# Side-chain swaps in a minibinder against YbdF

The target was the uncharacterized protein YbdF from *Escherichia coli* O157:H7.

Target sequence: MDKQSLHETAKRLALELPFVELCWPFGPEFDVFKIGGKIFMLSSELRGVPFINLKSDPQKSLLNQQIYPSIKPGYHMNKKHWISVYPGEEISEALLRDLINDSWNLVVDGLAKRDQKRVRPG

Starting binder sequence: SEEEERERYLPKIRQVAQKAYPGESEKVAKLMRLIKEILDIEGDIKPSFYLDLVKENVKTESIDTVVEKFERILAFFQ

Co-folded model of the target and the binder:
Amino acid sequence: MDKQSLHETAKRLALELPFVELCWPFGPEFDVFKIGGKIFMLSSELRGVPFINLKSDPQKSLLNQQIYPSIKPGYHMNKKHWISVYPGEEISEALLRDLINDSWNLVVDGLAKRDQKRVRPG
Amino acid sequence: SEEEERERYLPKIRQVAQKAYPGESEKVAKLMRLIKEILDIEGDIKPSFYLDLVKENVKTESIDTVVEKFERILAFFQ
């Protein structure tokens, strides 16, 4: 996944998920993706380098950080539960989709049961 | 720890705002109350993020604009 494609691909994949809201609470530099009022993805740049913050299971996070050089502890986030994904050849669209879907599901799992049913129509 | 992060960064945020907006102690105090409320509601974003956000906004924005921005941030998490 090259530098120019990371944000566009992540945005497309996130918006394919049910009931996702894109917003800018921190300003236009930060694309914030919410489900049920909670952030599951944030995209921005650090010194011109794009990155994606995602929620991740702590054990999967540690494993992915060992496997993928472009996956690091969440920048400005709770590092136990969040990762940052940077551009890198090893970051395929399929991997990015899995990471984004995992983040959406983790956040939904933390919502009230009524809200989970609303966003996961059967 | 989460408390250690707040103790480390909240004074830094206050210092940046006080330096940028001398004579605006009441509005700086309001900004600091807003940041504390946001951190109480949304625990996944670290105080270091808000330090960077304040550092950037004080370069070009009035204290009123910065306070309004953080009021909107608080509203998004409520």

All structures and binding effects described here were predicted by a model rather than measured, and experiments might show otherwise.

## 1. D44F+L53M

Swapping in D44F+L53M gave a weaker predicted binder than the starting design, which remained the template (the best design so far). In a binder loop, D44 had rested against target W82 and hydrogen-bonded to it. Phenylalanine kept a backbone bond to target N78 and touched target I39, M77 and W82, but lost the W82 bond. On binder helix 3, M53 only grazed target F26, which leucine had packed against. Either loss could have contributed.

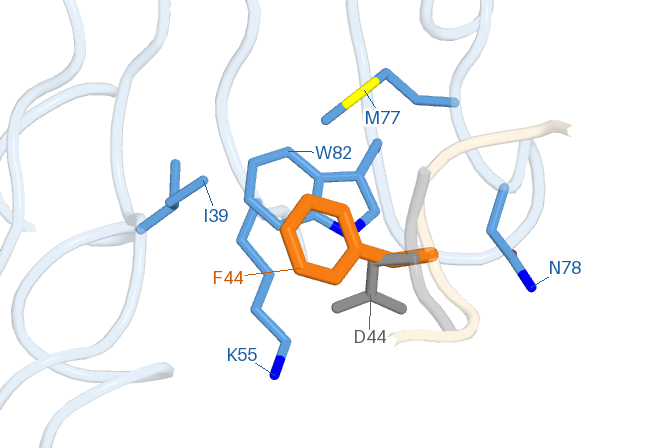
Binder swap D44F near target I39, K55, M77, N78 and W82, with the old side chain gray, the new one orange and target residues blue. These views use one predicted model apiece and draw its polar contacts as dashes; some don't hold up in repeat predictions, and the text doesn't count them.

## 2. D44V+K46S

D44V+K46S was expected to weaken binding and was not kept. Binder V44 touched target M77 and W82 but could not replace the aspartate's hydrogen bond. In the same loop, S46 preserved the lysine's backbone bond to target H76 and its contacts with H76 and M77. The missing W82 bond was therefore the likelier cause.

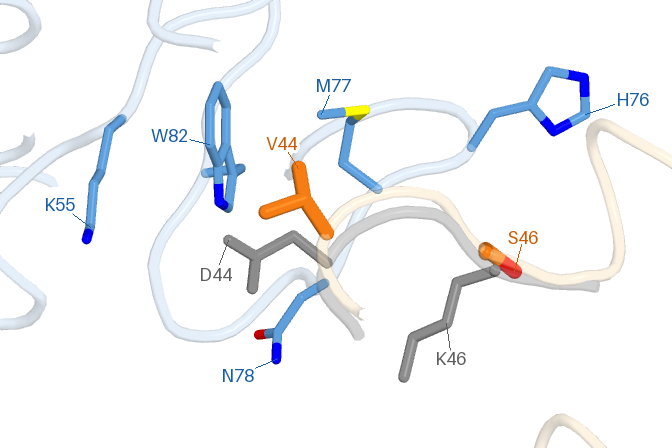
Binder swaps D44V+K46S with target K55, H76, M77, N78 and W82.

## 3. K46D+T65E

In the K46D+T65E mutant, predicted recognition of the target was intact but no better, so the template stood. Despite the charge reversal, binder D46 met target H76 and M77 as lysine had, suggesting that a positive charge was unnecessary there. Position 65, on binder helix 4, had no lasting target contact with either side chain.

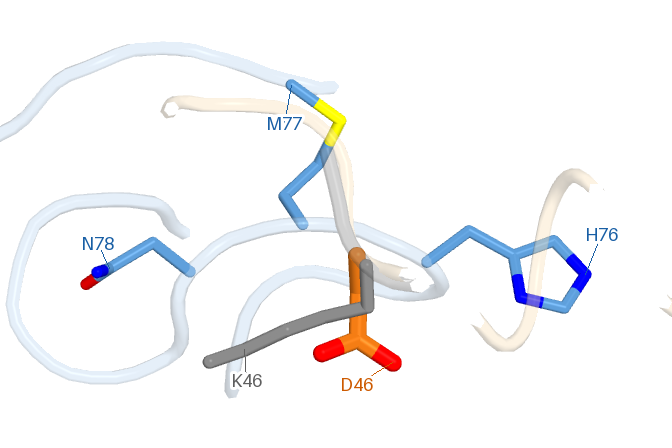
Binder swap K46D beside target H76, M77 and N78.

## 4. K46G+K69L

With K46G+K69L swapped in, the design ended up a stronger predicted binder and became the template. Binder G46 retained only the backbone bond to target H76. On helix 4, binder K69 had lain against target F26 and bonded to its backbone, whereas leucine merely brushed target P25 and F26. Binder L53 newly reached target F30, but the swapped residues themselves lost contacts, leaving the gain poorly explained.

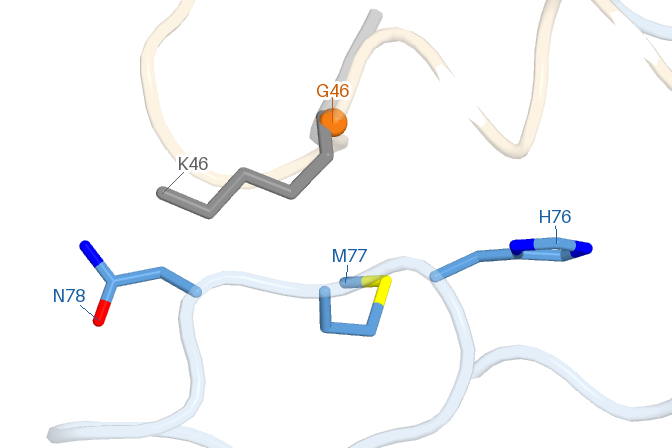
Binder swap K46G next to target H76, M77 and N78.

## 5. S48K+E68D

S48K+E68D was predicted to weaken binding and was dropped. On binder helix 3, S48 had hydrogen-bonded to target H76, while lysine simply leaned against it. Position 68, on binder helix 4, made no persistent contact before or after. A small hydroxyl plausibly suited the histidine better than a long, positively charged side chain did.

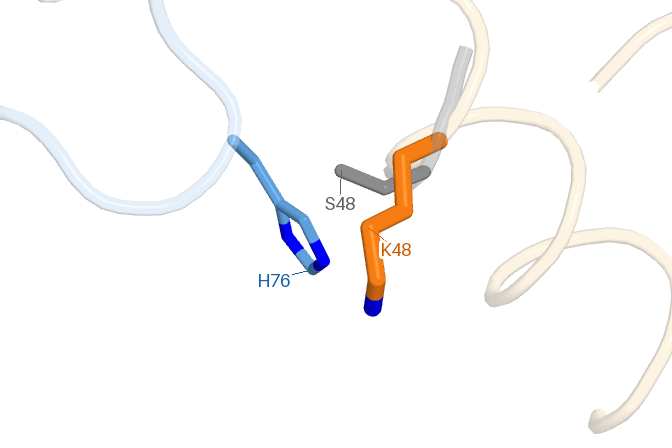
Binder swap S48K with target H76.

## 6. G43H+I45Y

In the G43H+I45Y mutant, modelled recognition was poorer, and the template was retained. In the binder loop, H43 made a backbone hydrogen bond to target N78, which glycine had only skimmed. Y45 kept the isoleucine's contacts with target F26 and M77 and extended to I39 and L42. Between them, binder D44 gained a salt bridge to target K79 but lost its bond to W82. That loss may have outweighed the additions, though neither swap was tested alone.

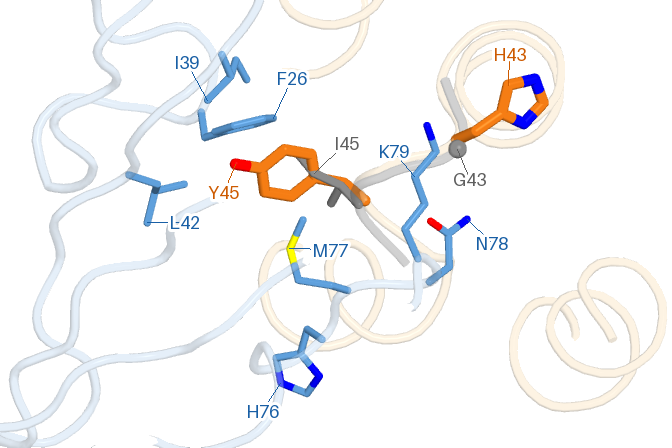
Binder swaps G43H+I45Y among target F26, I39, L42, H76, M77, N78 and K79.

## 7. D44Q+F77V

Swapping in D44Q+F77V produced a far weaker predicted binder, which was discarded. Binder Q44 touched target K38, I39 and W82, and bonded to the I39 backbone in place of W82. On helix 4, binder F77 had packed against target F26 and I39, but the smaller valine held neither. Removing this hydrophobic contact along with the W82 bond probably accounted for the large decline, in unknown proportions.

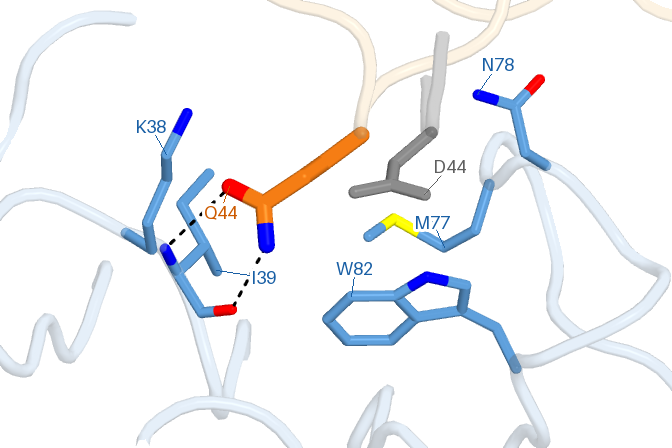
Binder swap D44Q near target K38, I39, M77, N78 and W82.

## 8. G46Q+F76M

G46Q+F76M was expected to weaken binding, leaving the template unchanged. Binder Q46 restored contact with target H76 and M77 and bonded to the M77 backbone. On helix 4, the ring of binder F76 had spanned target C23, P25, K34 and I39. Methionine packed against only C23 and P25, with a backbone bond to K34. Losing the broad aromatic surface seemed the likelier cost.

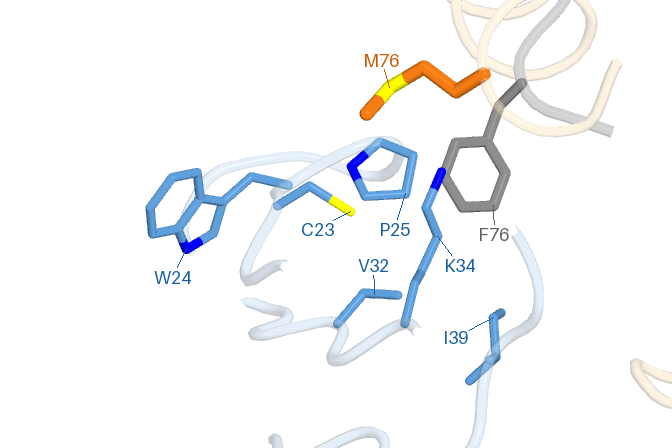
Binder swap F76M against target C23, W24, P25, V32, K34 and I39.

## 9. A29K+L69K

In the A29K+L69K mutant, predicted recognition was poorer, and neither swap was kept. Position 29, on binder helix 2, engaged the target in neither form. The restored K69 did not recover its original bond to target F26, while binder L53 lost target F26 and F30, and binder F76 lost target I39. Together with mutant 4, this pointed to a preference for leucine at 69, perhaps through helix packing, although an indirect effect of A29K remained possible.

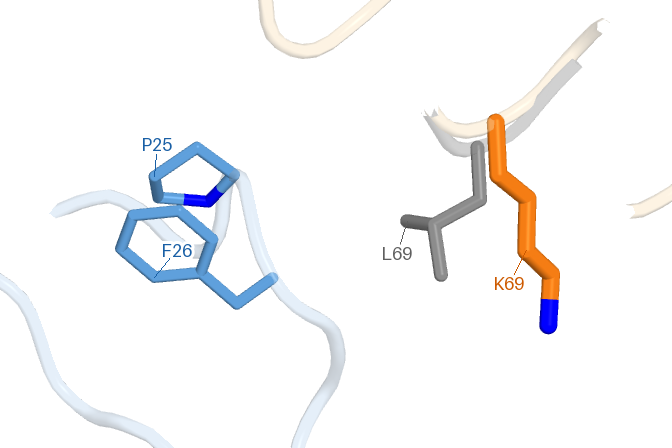
Binder swap L69K near target P25 and F26.

## 10. I45F+S48M

With I45F+S48M swapped in, the design was predicted to bind much like the template, which stayed in place. Binder F45 added target I39 and L42, as tyrosine had, but this time binder D44 kept its bond to target W82. Binder M48 exchanged the serine's hydrogen bond for packing against target Y75 and H76. The added nonpolar contact may have offset the lost bond.

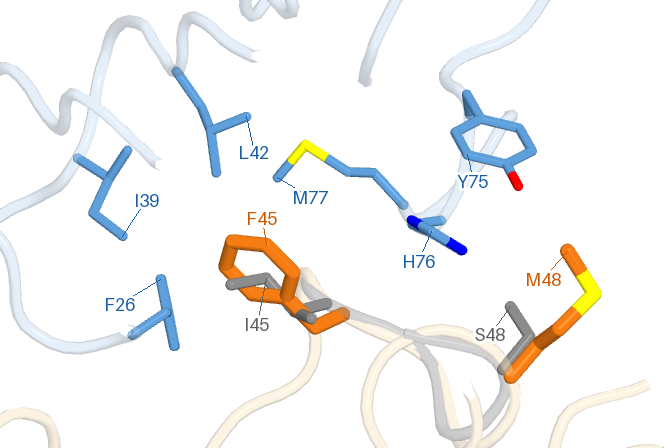
Binder swaps I45F+S48M with target F26, I39, L42, Y75, H76 and M77.

## 11. R6K+T65E

R6K+T65E was expected to leave binding about as it was and was not adopted. Neither position 6, on binder helix 1, nor position 65 contacted the target consistently. Binder L53 slipped off target F30, suggesting that this contact mattered little by itself.

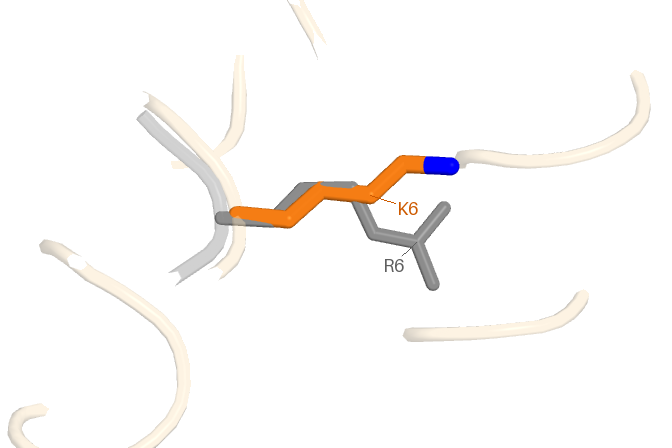
Binder swap R6K, with no target residue close enough to be drawn.

## 12. E7Q+G46E

In the E7Q+G46E mutant, computed recognition was better, making it the new template. Position 7, on binder helix 1, had no stable target contact either way. Binder E46 kept the backbone bond to target H76, packed against H76 and M77, and formed a salt bridge with target K79. No other residue tried at 46 had made this bridge, including the shorter aspartate, so glutamate appeared to supply both the charge and the reach.

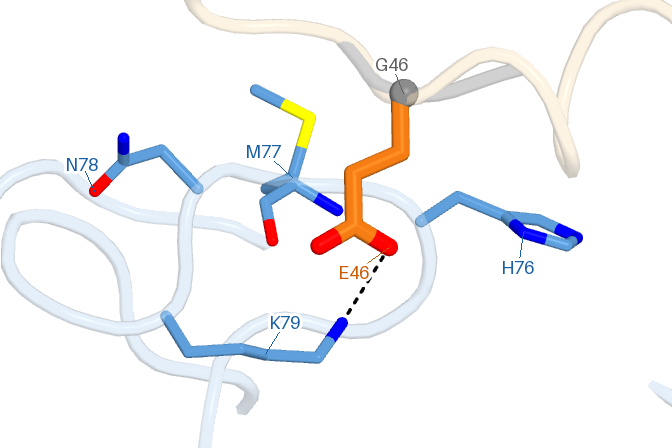
Binder swap G46E beside target H76, M77, N78 and K79.

## 13. R6K+G43T

Swapping in R6K+G43T gave a slightly stronger predicted binder, which became the template. Neither new residue held a target contact, although binder D44 now packed against target N78 and binder L53 left target F26. Since R6K had appeared in a neutral mutant, G43T was the likelier contributor, possibly by restricting a loop that glycine had left flexible.

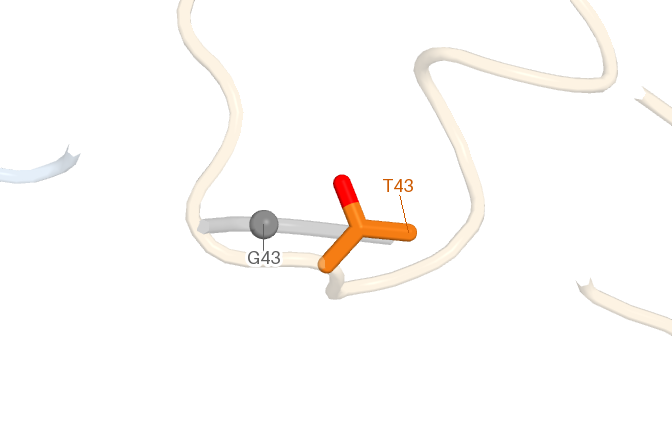
Binder swap G43T, with no target residue near enough to be shown.

## 14. K6R+E46G

K6R+E46G was predicted to weaken binding and was rejected. Binder position 6 again made no lasting contact. Binder G46 kept its backbone bond but gave up the packing against target H76 and M77 and the bridge to K79. Because binder Q7 was still present, this supported E46 as the main source of the gain in mutant 12.

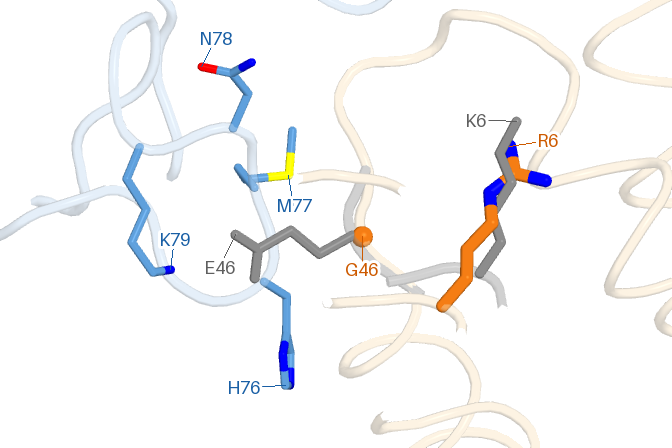
Binder swaps K6R+E46G, shown with target H76, M77, N78 and K79.

## The final design and what the predictions favored

Mutant 13 was the best design overall. It carried R6K+E7Q+G43T+K46E+K69L relative to the start and was predicted to bind far better, through a confidently modelled interface.

Final binder sequence: SEEEEKQRYLPKIRQVAQKAYPGESEKVAKLMRLIKEILDIETDIEPSFYLDLVKENVKTESIDTVVELFERILAFFQ

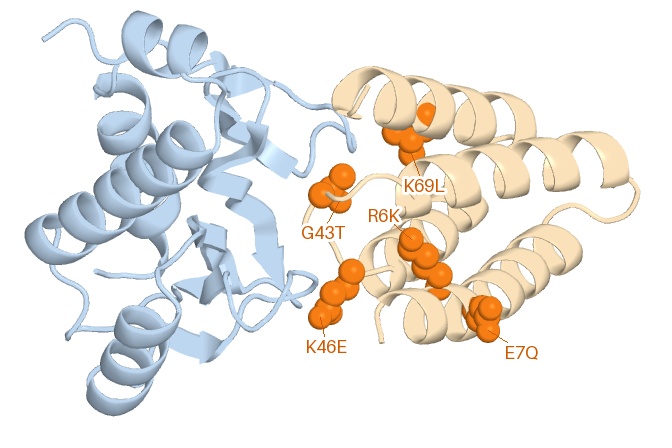
The final complex, with the target pale blue, the binder pale orange and side chains that differ from the start as orange spheres.

The predictions favored a binder loop whose backbone paired with target N78 and H76. Within it they preferred aspartate at 44 to bond with target W82, a hydrophobic isoleucine or phenylalanine at 45 against target F26 and M77, and glutamate at 46 to reach target K79. Binder S48 and D52 supplied polar partners for target H76.

They also favored a hydrophobic face around target F26 and F30, built from binder F49, L53, L69, I73 and F77, with the ring of binder F76 covering target C23, P25, K34 and I39. Binder F49, D52 and I73 were never varied, so their roles rested on modelled contacts alone.

Although paired swaps limited attribution, the predictions argued against replacing binder D44, removing the rings at 76 or 77, placing lysine at 48 or 69, or combining H43 with Y45. Extra contacts alone did not ensure improvement, and every mutant that lost the hydrogen bond to target W82 was predicted to bind more weakly.